Side-chain swaps in a minibinder against a molybdenum cofactor biosynthesis protein

The target is a bacterial molybdenum cofactor biosynthesis protein.

Target sequence: MQKIKQTIVVEWKHLDKDGTTCDRCAETGNEIRRTLSVLQQECGPKGVEIVLMETLLSANNIGDSNLILINGKPLAELLPNAVSAENSCCSCSDLIGKETCCRTIVRFGMTHEAVPAHFIREAICGVARCC

Starting binder sequence: GKYLKKALKIIKKLLKNAGVSDKVFKFVKKAIRNAVAAGLNLKEKEQFAMSLLDYVGGEIKKKSKKMYKKHMAKRDELYSLLMKFLKSQ

The predicted pose of the binder on its target:
């Protein structure tokens, strides 16, 4: 058995309304699960454990919806040329019945509403050095 | 160069066929111009090219899942063309 040398906690915060989330969060969730499945296969043999922690948000905390943290650090801080931002989220607004914004990542000046898998991979590989 | 013109032709067609606003294509051209002016190293050029294609793909996917599949089918070609252009800068 490979001994665990490092644990990477991926926290994903997203709106939950009766088991449903907004479109950008749902897509980000798909990207996270796909990425972590691949990385667990690549990094596990090197003693790196990757754990997903979902933090379910209500309307009161919606401003943090679609935020990803790696070992407590926001994903955008781990990516060169990237910043955390927000914009109007129609599907979130529809779910909670009021105008709202959700998190985005702006990288090289381009807005990404759903977080691309390669951003997640890049950040984890930078921290864990297993890829 | 001919590599950038070919990449932009493909991107423009994909965006137009998906019903994406012409403002997105204009923004793509601006993003590339800014990246060239920034003097990116090789690693940053790779990160930029992938991020640009993710941005384009995201805008297409908002309008048409069918056209998003076509974008994904062209992604390797677009990446290669963009990298040939960026490396020449």
């Amino acid at each position: 058995m490979q001994k665990i040398k490092q644990t990477i906690v991926v926290e994903w915060k997203h709106l939950d309304k009766d088991g449903t989330t907004c479109d950008r969060c749902a897509e980000t969730g798909n990207e996270i699960r796909r990425t972590l499945s691949v990385l667990q296969q690549e990094c596990g043999p090197k003693g790196v454990e990757i754990v997903l922690m979902e933090t379910l948000l209500s309307a009161n905390n919606i401003g943090d919806s679609n935020l990803i943290l790696i070992n407590g650090k926001p994903l955008a801080e781990l990516l060169p040329n990237a910043v955390s931002a927000e914009n109007s989220c129609c599907s979130c607004s529809d779910l909670i019945g009021k105008e709202t914004c959700c998190r985005t990542i702006v990288r090289f000046g381009m807005t990404h509403e759903a977080v691309p898998a390669h951003f997640i991979r890049e950040a984890i590989c930078g921290v864990a050095r297993c890829c | 160069g001919k590599y950038l013109k070919k990449a932009l032709k493909i991107i423009k067609k994909l965006l137009k066929n998906a019903g994406v606003s012409d403002k997105v294509f204009k923004f793509v051209k601006k993003a590339i111009r800014n990246a060239v002016a920034a003097g990116l190293n090789l690693k940053e050029k790779e990160q930029f090219a992938m991020s640009l294609l993710d941005y384009v793909g995201g805008e297409i996917k908002k309008k048409s899942k069918k056209m998003y599949k076509k974008h994904m089918a062209k992604r390797d070609e677009l990446y290669s063309l963009l990298m040939k252009f960026l490396k020449s800068q």

All structures here are computed, and each effect on binding is a prediction drawn from the modelled interface, not a measurement.

The first candidate carries L40F, and predicted affinity decreases sharply. L40 sits in a binder loop and only grazes target F108. With phenylalanine there, the binder has no reliable placement on the target. Aromatic rings can pack well together, but this loop may lack room for one. Leucine stays.

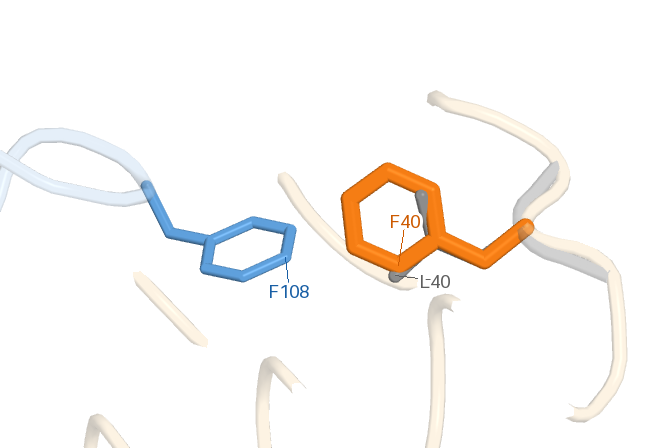
L40F near target F108, with the variant overlaid on the earlier pose, the old side chain gray, the new one orange and the target blue. Dashes in these pictures mark polar contacts in a single prediction; some don't hold up in repeat predictions, and the text doesn't count them.

With A31Q, in the binder's second helix, predicted affinity increases. Both alanine and glutamine rest against target M110, though the longer glutamine offers more surface and an amide capable of hydrogen bonding. Elsewhere, binder L40 settles against target F108 while binder S51 loses contact with that ring, suggesting a small shift in seating. This becomes the best design so far.

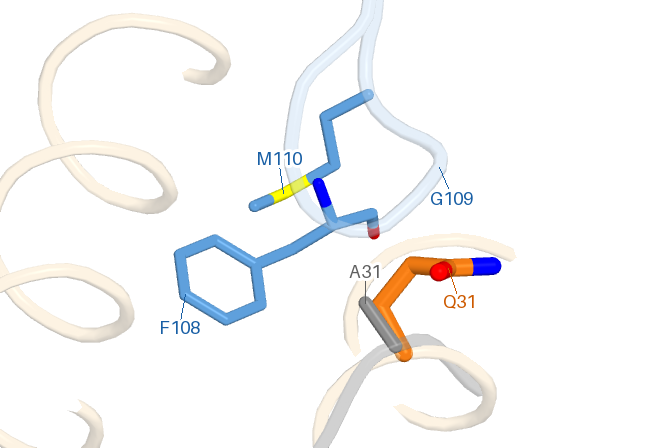
A31Q with target F108, G109 and M110.

Adding F27W to that design brings a large decrease in predicted affinity. Binder F27, also in the second helix, lies against target M110, a favorable pairing of an aromatic ring with methionine. The tryptophan variant yields no dependable complex, perhaps because its larger ring does not fit the same space. F27 is retained.

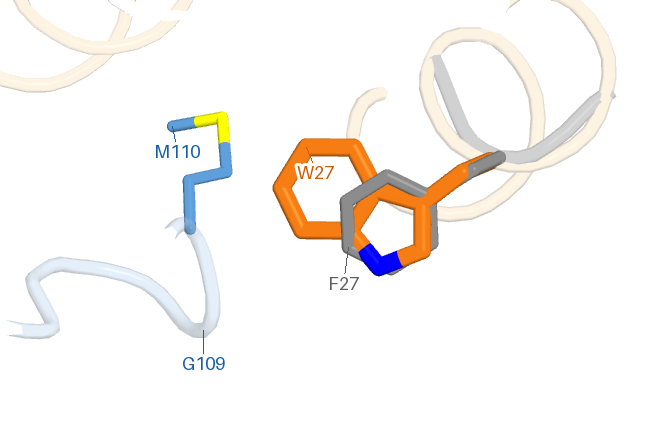
F27W overlaid on the earlier pose, with target G109 and M110.

The swap G58A, in the binder's third helix, increases predicted affinity. Neither residue keeps a steady contact with the target, so the contacts do not explain the gain. Alanine favors a helix more than glycine does and may steady this one. The best design so far now carries A31Q/G58A.

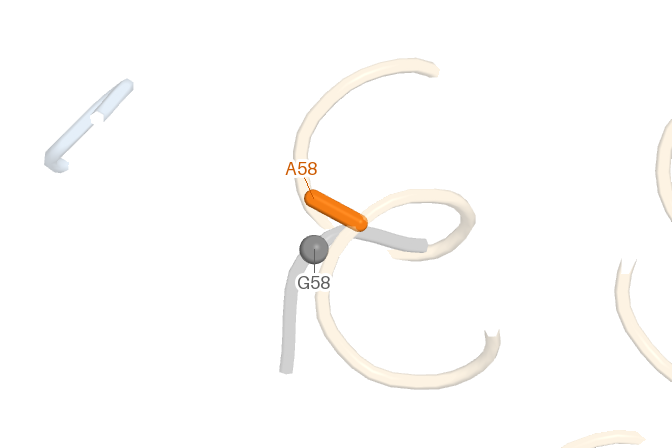
G58A, with no target residue close enough to draw.

Further along that helix, K62R decreases predicted affinity steeply. Binder K62 forms a salt bridge with target E113, whereas the arginine variant cannot be placed with confidence. The charge is unchanged, so the broader tip of arginine may be the difficulty. Lysine is kept.

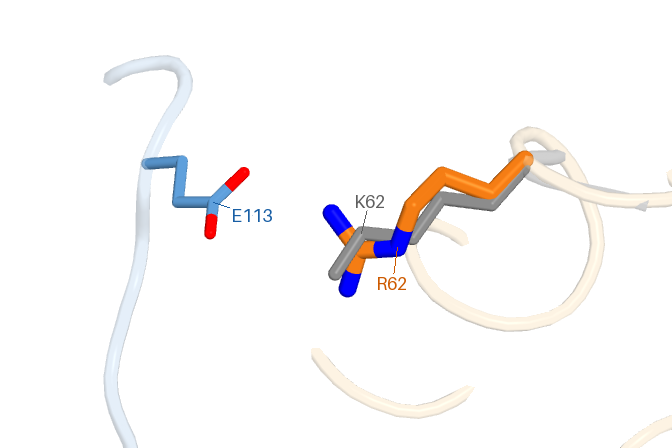
K62R overlaid on the earlier pose, with target E113.

Predicted affinity is about the same with H71F, in the binder's fourth helix. Neither histidine nor phenylalanine makes lasting contact with the target, which may be why a more hydrophobic ring matters little. The swap is not carried forward.

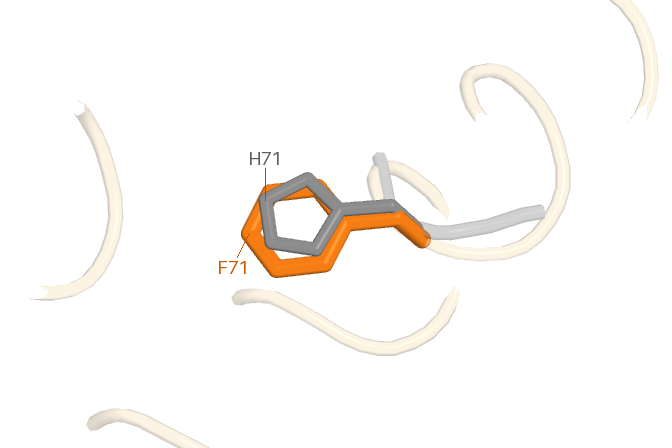
H71F, with no target residue within drawing range.

The next candidate has D54E in the third helix, and predicted affinity decreases greatly. Binder D54 sits against target P116 and hydrogen bonds to target H118. Glutamate keeps the charge, yet no convincing complex is modelled. Its extra methylene plausibly carries the carboxylate past the spot where that bond can form. Aspartate stays.

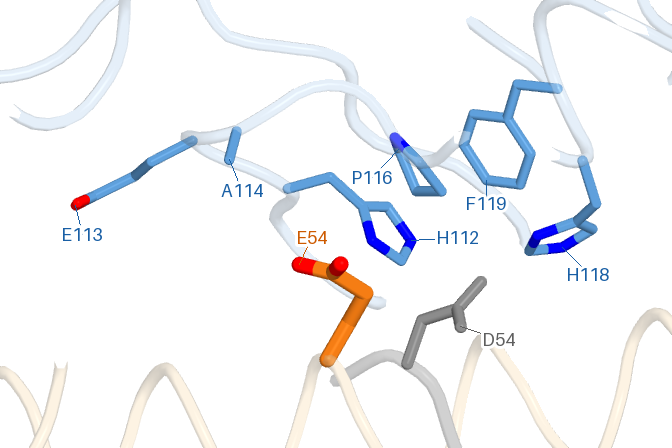
D54E with target H112, E113, P116, H118 and F119.

F85Y leaves predicted affinity essentially unchanged. This position in the binder's fourth helix has no consistent target contact with or without the added hydroxyl, and the best design so far keeps phenylalanine.

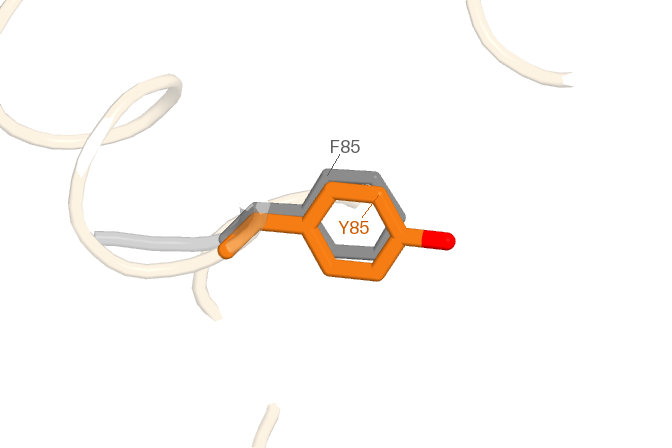
F85Y, with no target residue near enough to show.

Back in the binder loop, L40A decreases predicted affinity. Leucine now lies against target F108, and the shorter alanine loses that hydrophobic contact. Together with the earlier phenylalanine swap, this suggests that the position needs reach without the bulk of a ring. L40 remains.

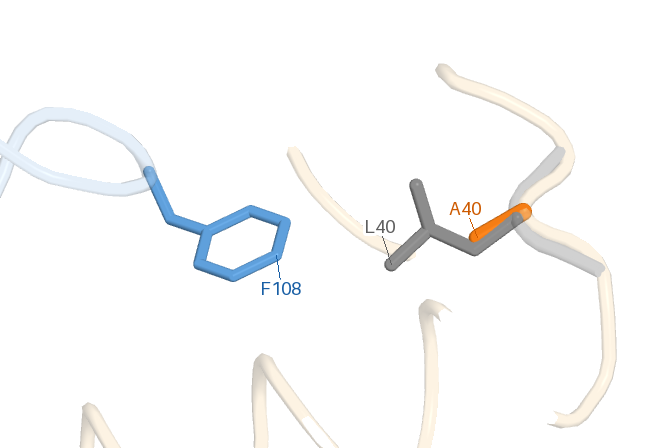
L40A with target F108.

For E44Y, in the third helix, the decrease in predicted affinity is large. Binder E44 only brushes target N81 and F108, while tyrosine rests on target P80. Meanwhile binder L40 leaves target F108, and binder Q47 loses both its packing against target R107 and its hydrogen bond to target E122. The new contact seems to come at the cost of more useful ones, and the swap is dropped.

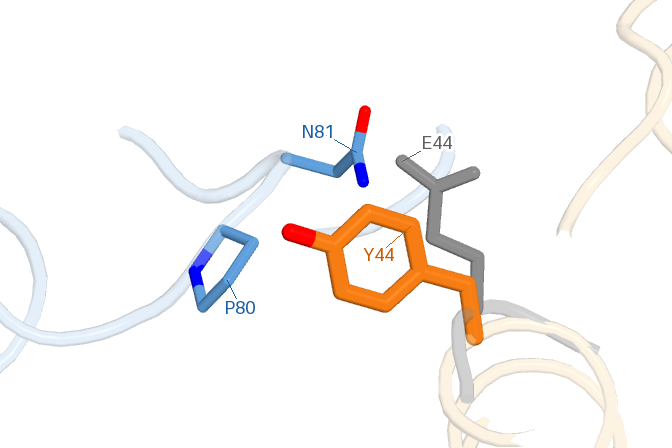
E44Y with target P80 and N81.

Shortening a third-helix side chain with M50A strongly decreases predicted affinity. Binder M50 lies against the ring of target H118, and with alanine the binder's placement becomes uncertain. A lone methyl group probably cannot reach the histidine. Methionine is kept.

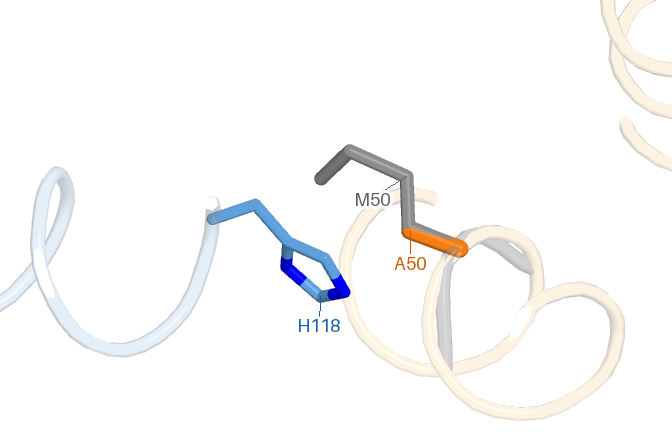
M50A overlaid on the earlier pose, with target H118.

At the same position, M50L holds predicted affinity roughly level. Leucine contacts target H118 as methionine does. Set beside the alanine result, this suggests that sufficient hydrophobic bulk matters more than the sulfur atom. The best design so far still has M50.

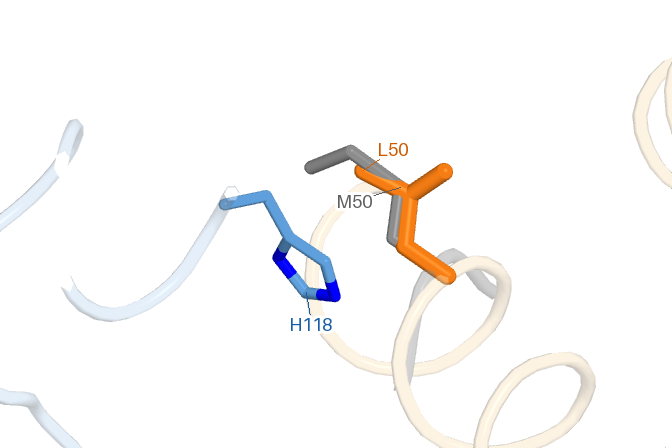
M50L with target H118.

Predicted affinity decreases markedly with F48L, also in the third helix. Binder F48 touches both F108 and M110 of the target, and the leucine variant has no trustworthy bound arrangement. Hydrophobic character alone appears insufficient here, where a broad, flat ring may be needed to span those side chains. F48 stays.

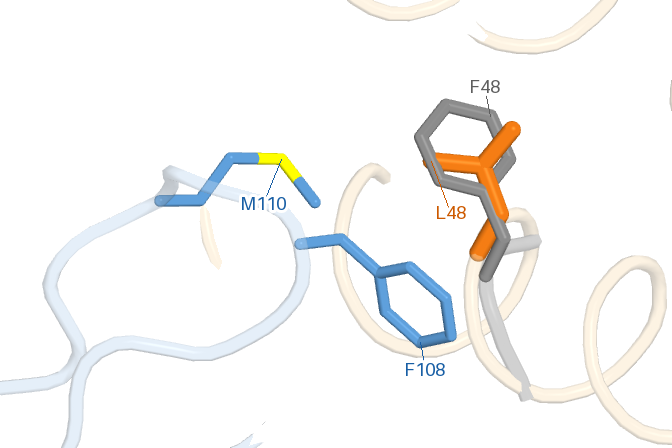
F48L overlaid on the earlier pose, with target F108 and M110.

The charge reversal E44R produces a steep decrease in predicted affinity and is set aside. Binder E44 has only glancing contact with target N81 and F108, which does not explain why the arginine variant lacks a reliable placement. Repulsion from nearby target R107 is possible. Since tyrosine also fares poorly, lost negative charge or added bulk could account for both results.

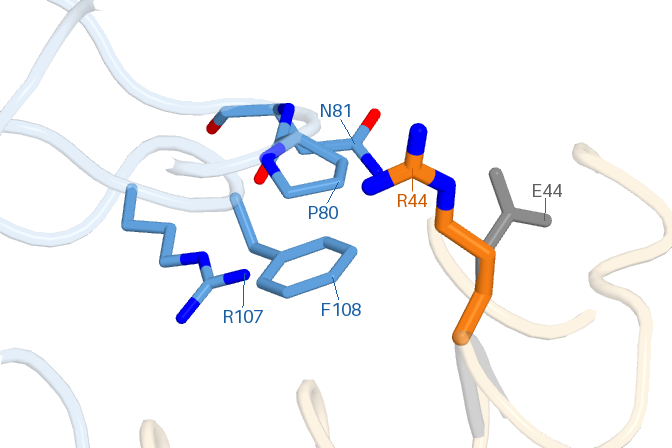
E44R overlaid on the earlier pose, with target P80, N81, R107 and F108.

When the third helix takes S51A, predicted affinity decreases sharply. Binder S51 nestles against target F119, but the alanine variant gives no confident complex. Only a hydroxyl is removed, so that group seems to matter, although no hydrogen bond to the target is seen that would explain it. Serine is retained.

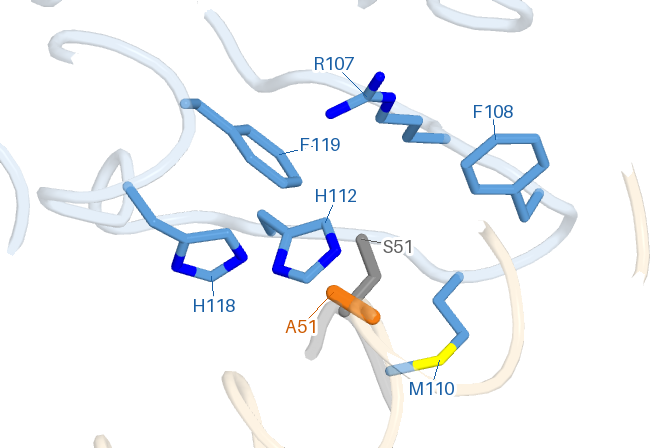
S51A with target F108, M110, H112, H118 and F119.

K61R makes little difference to predicted affinity. From the binder's third helix, either lysine or arginine forms a salt bridge with target E27. This site appears more tolerant of the charged group's shape than neighboring binder position 62. The swap is not adopted.

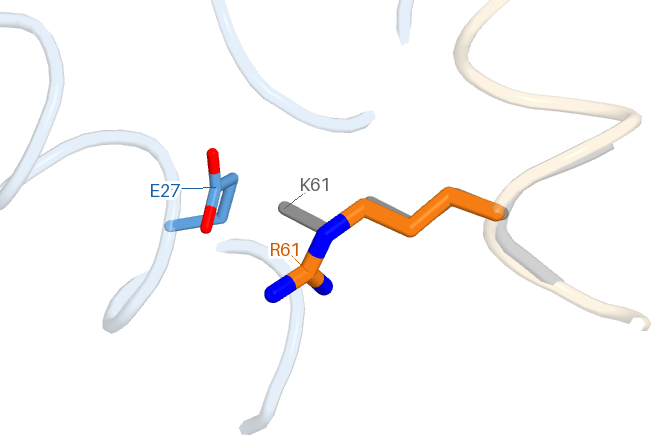
K61R with target E27.

A candidate with S51W shows a large decrease in predicted affinity. Where the binder's small serine fits against target F119, tryptophan leaves the bound position unresolved. So large a side chain may hold the third helix away from the target. S51 stays.

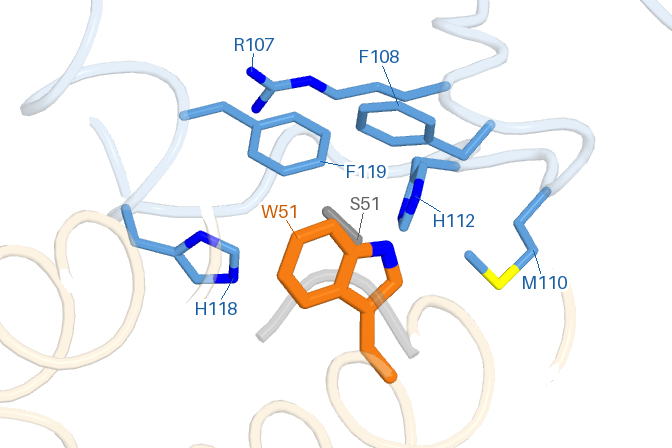
S51W with target F108, M110, H112, H118 and F119.

With S51Y, predicted affinity again decreases greatly. Serine's contact with target F119 gives way to a complex that cannot be modelled reliably. Tyrosine has a hydroxyl, but holds it far from the backbone. The alanine, tryptophan and tyrosine results together suggest a need for a side chain both small and polar, and serine remains.

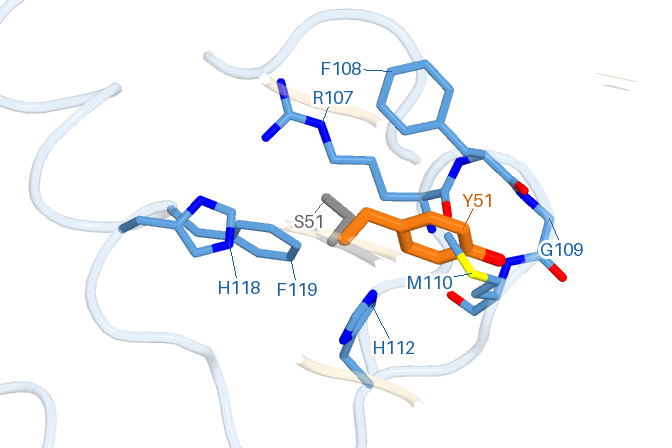
S51Y overlaid on the earlier pose, with target F108, M110, H112, H118 and F119.

Q31A restores the starting residue in the second helix, and predicted affinity decreases steeply. In the best design so far, binder Q31 lies against target M110 and also hydrogen bonds to the backbone of target F108. Alanine cannot make that bond and only skims M110, and the salt bridge from binder K61 to target E27 is lost too. Glutamine appears to help seat the wider interface, and it is kept.

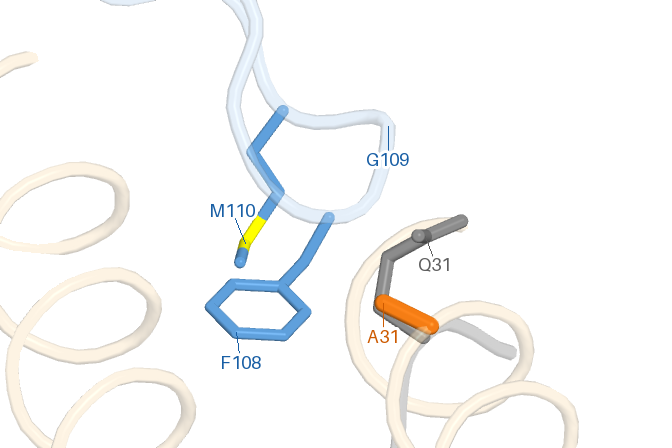
Q31A with target F108, G109 and M110.

The best design overall carries A31Q/G58A. Its predicted affinity is far higher than that of the starting binder, and its interface is modelled with confidence.

Final binder sequence: GKYLKKALKIIKKLLKNAGVSDKVFKFVKKQIRNAVAAGLNLKEKEQFAMSLLDYVGAEIKKKSKKMYKKHMAKRDELYSLLMKFLKSQ

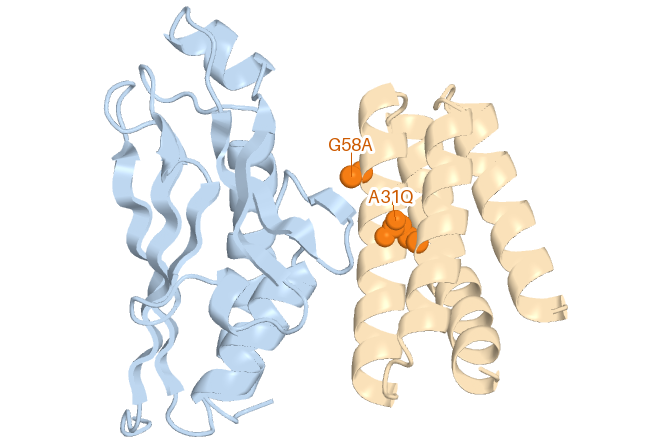
The whole final complex, with the target pale blue, the binder pale orange and the side chains changed by A31Q/G58A as orange spheres.

The predictions favor a binder that covers target F108 and M110 with well-fitted, mostly hydrophobic side chains. On the binder, that means phenylalanine at 27 and 48, leucine at 40, and glutamine at 31 to pair packing with a hydrogen bond to the target backbone. Binder L52 and Y55 also contact target M110, and binder Q47 touches target R107 and F108 while hydrogen bonding to target E122, though no swap tests these positions.

Around target P116, H118 and F119, the favored binder residues are methionine or leucine at 50, the small polar serine at 51 and the short acidic aspartate at 54. Target E27 pairs with either lysine or arginine at binder position 61, while target E113 is better served by lysine at 62. Alanine is preferred to glycine at binder position 58, possibly for helix stability.

The predictions argue against larger aromatic side chains at binder positions 27, 40, 44 and 51, against trimming 31, 40, 48, 50 or 51, and against arginine at 44. Even the conservative swaps D54E and K62R bring large losses in predicted affinity, so this target appears to need side chains of matching length and shape as well as matching charge.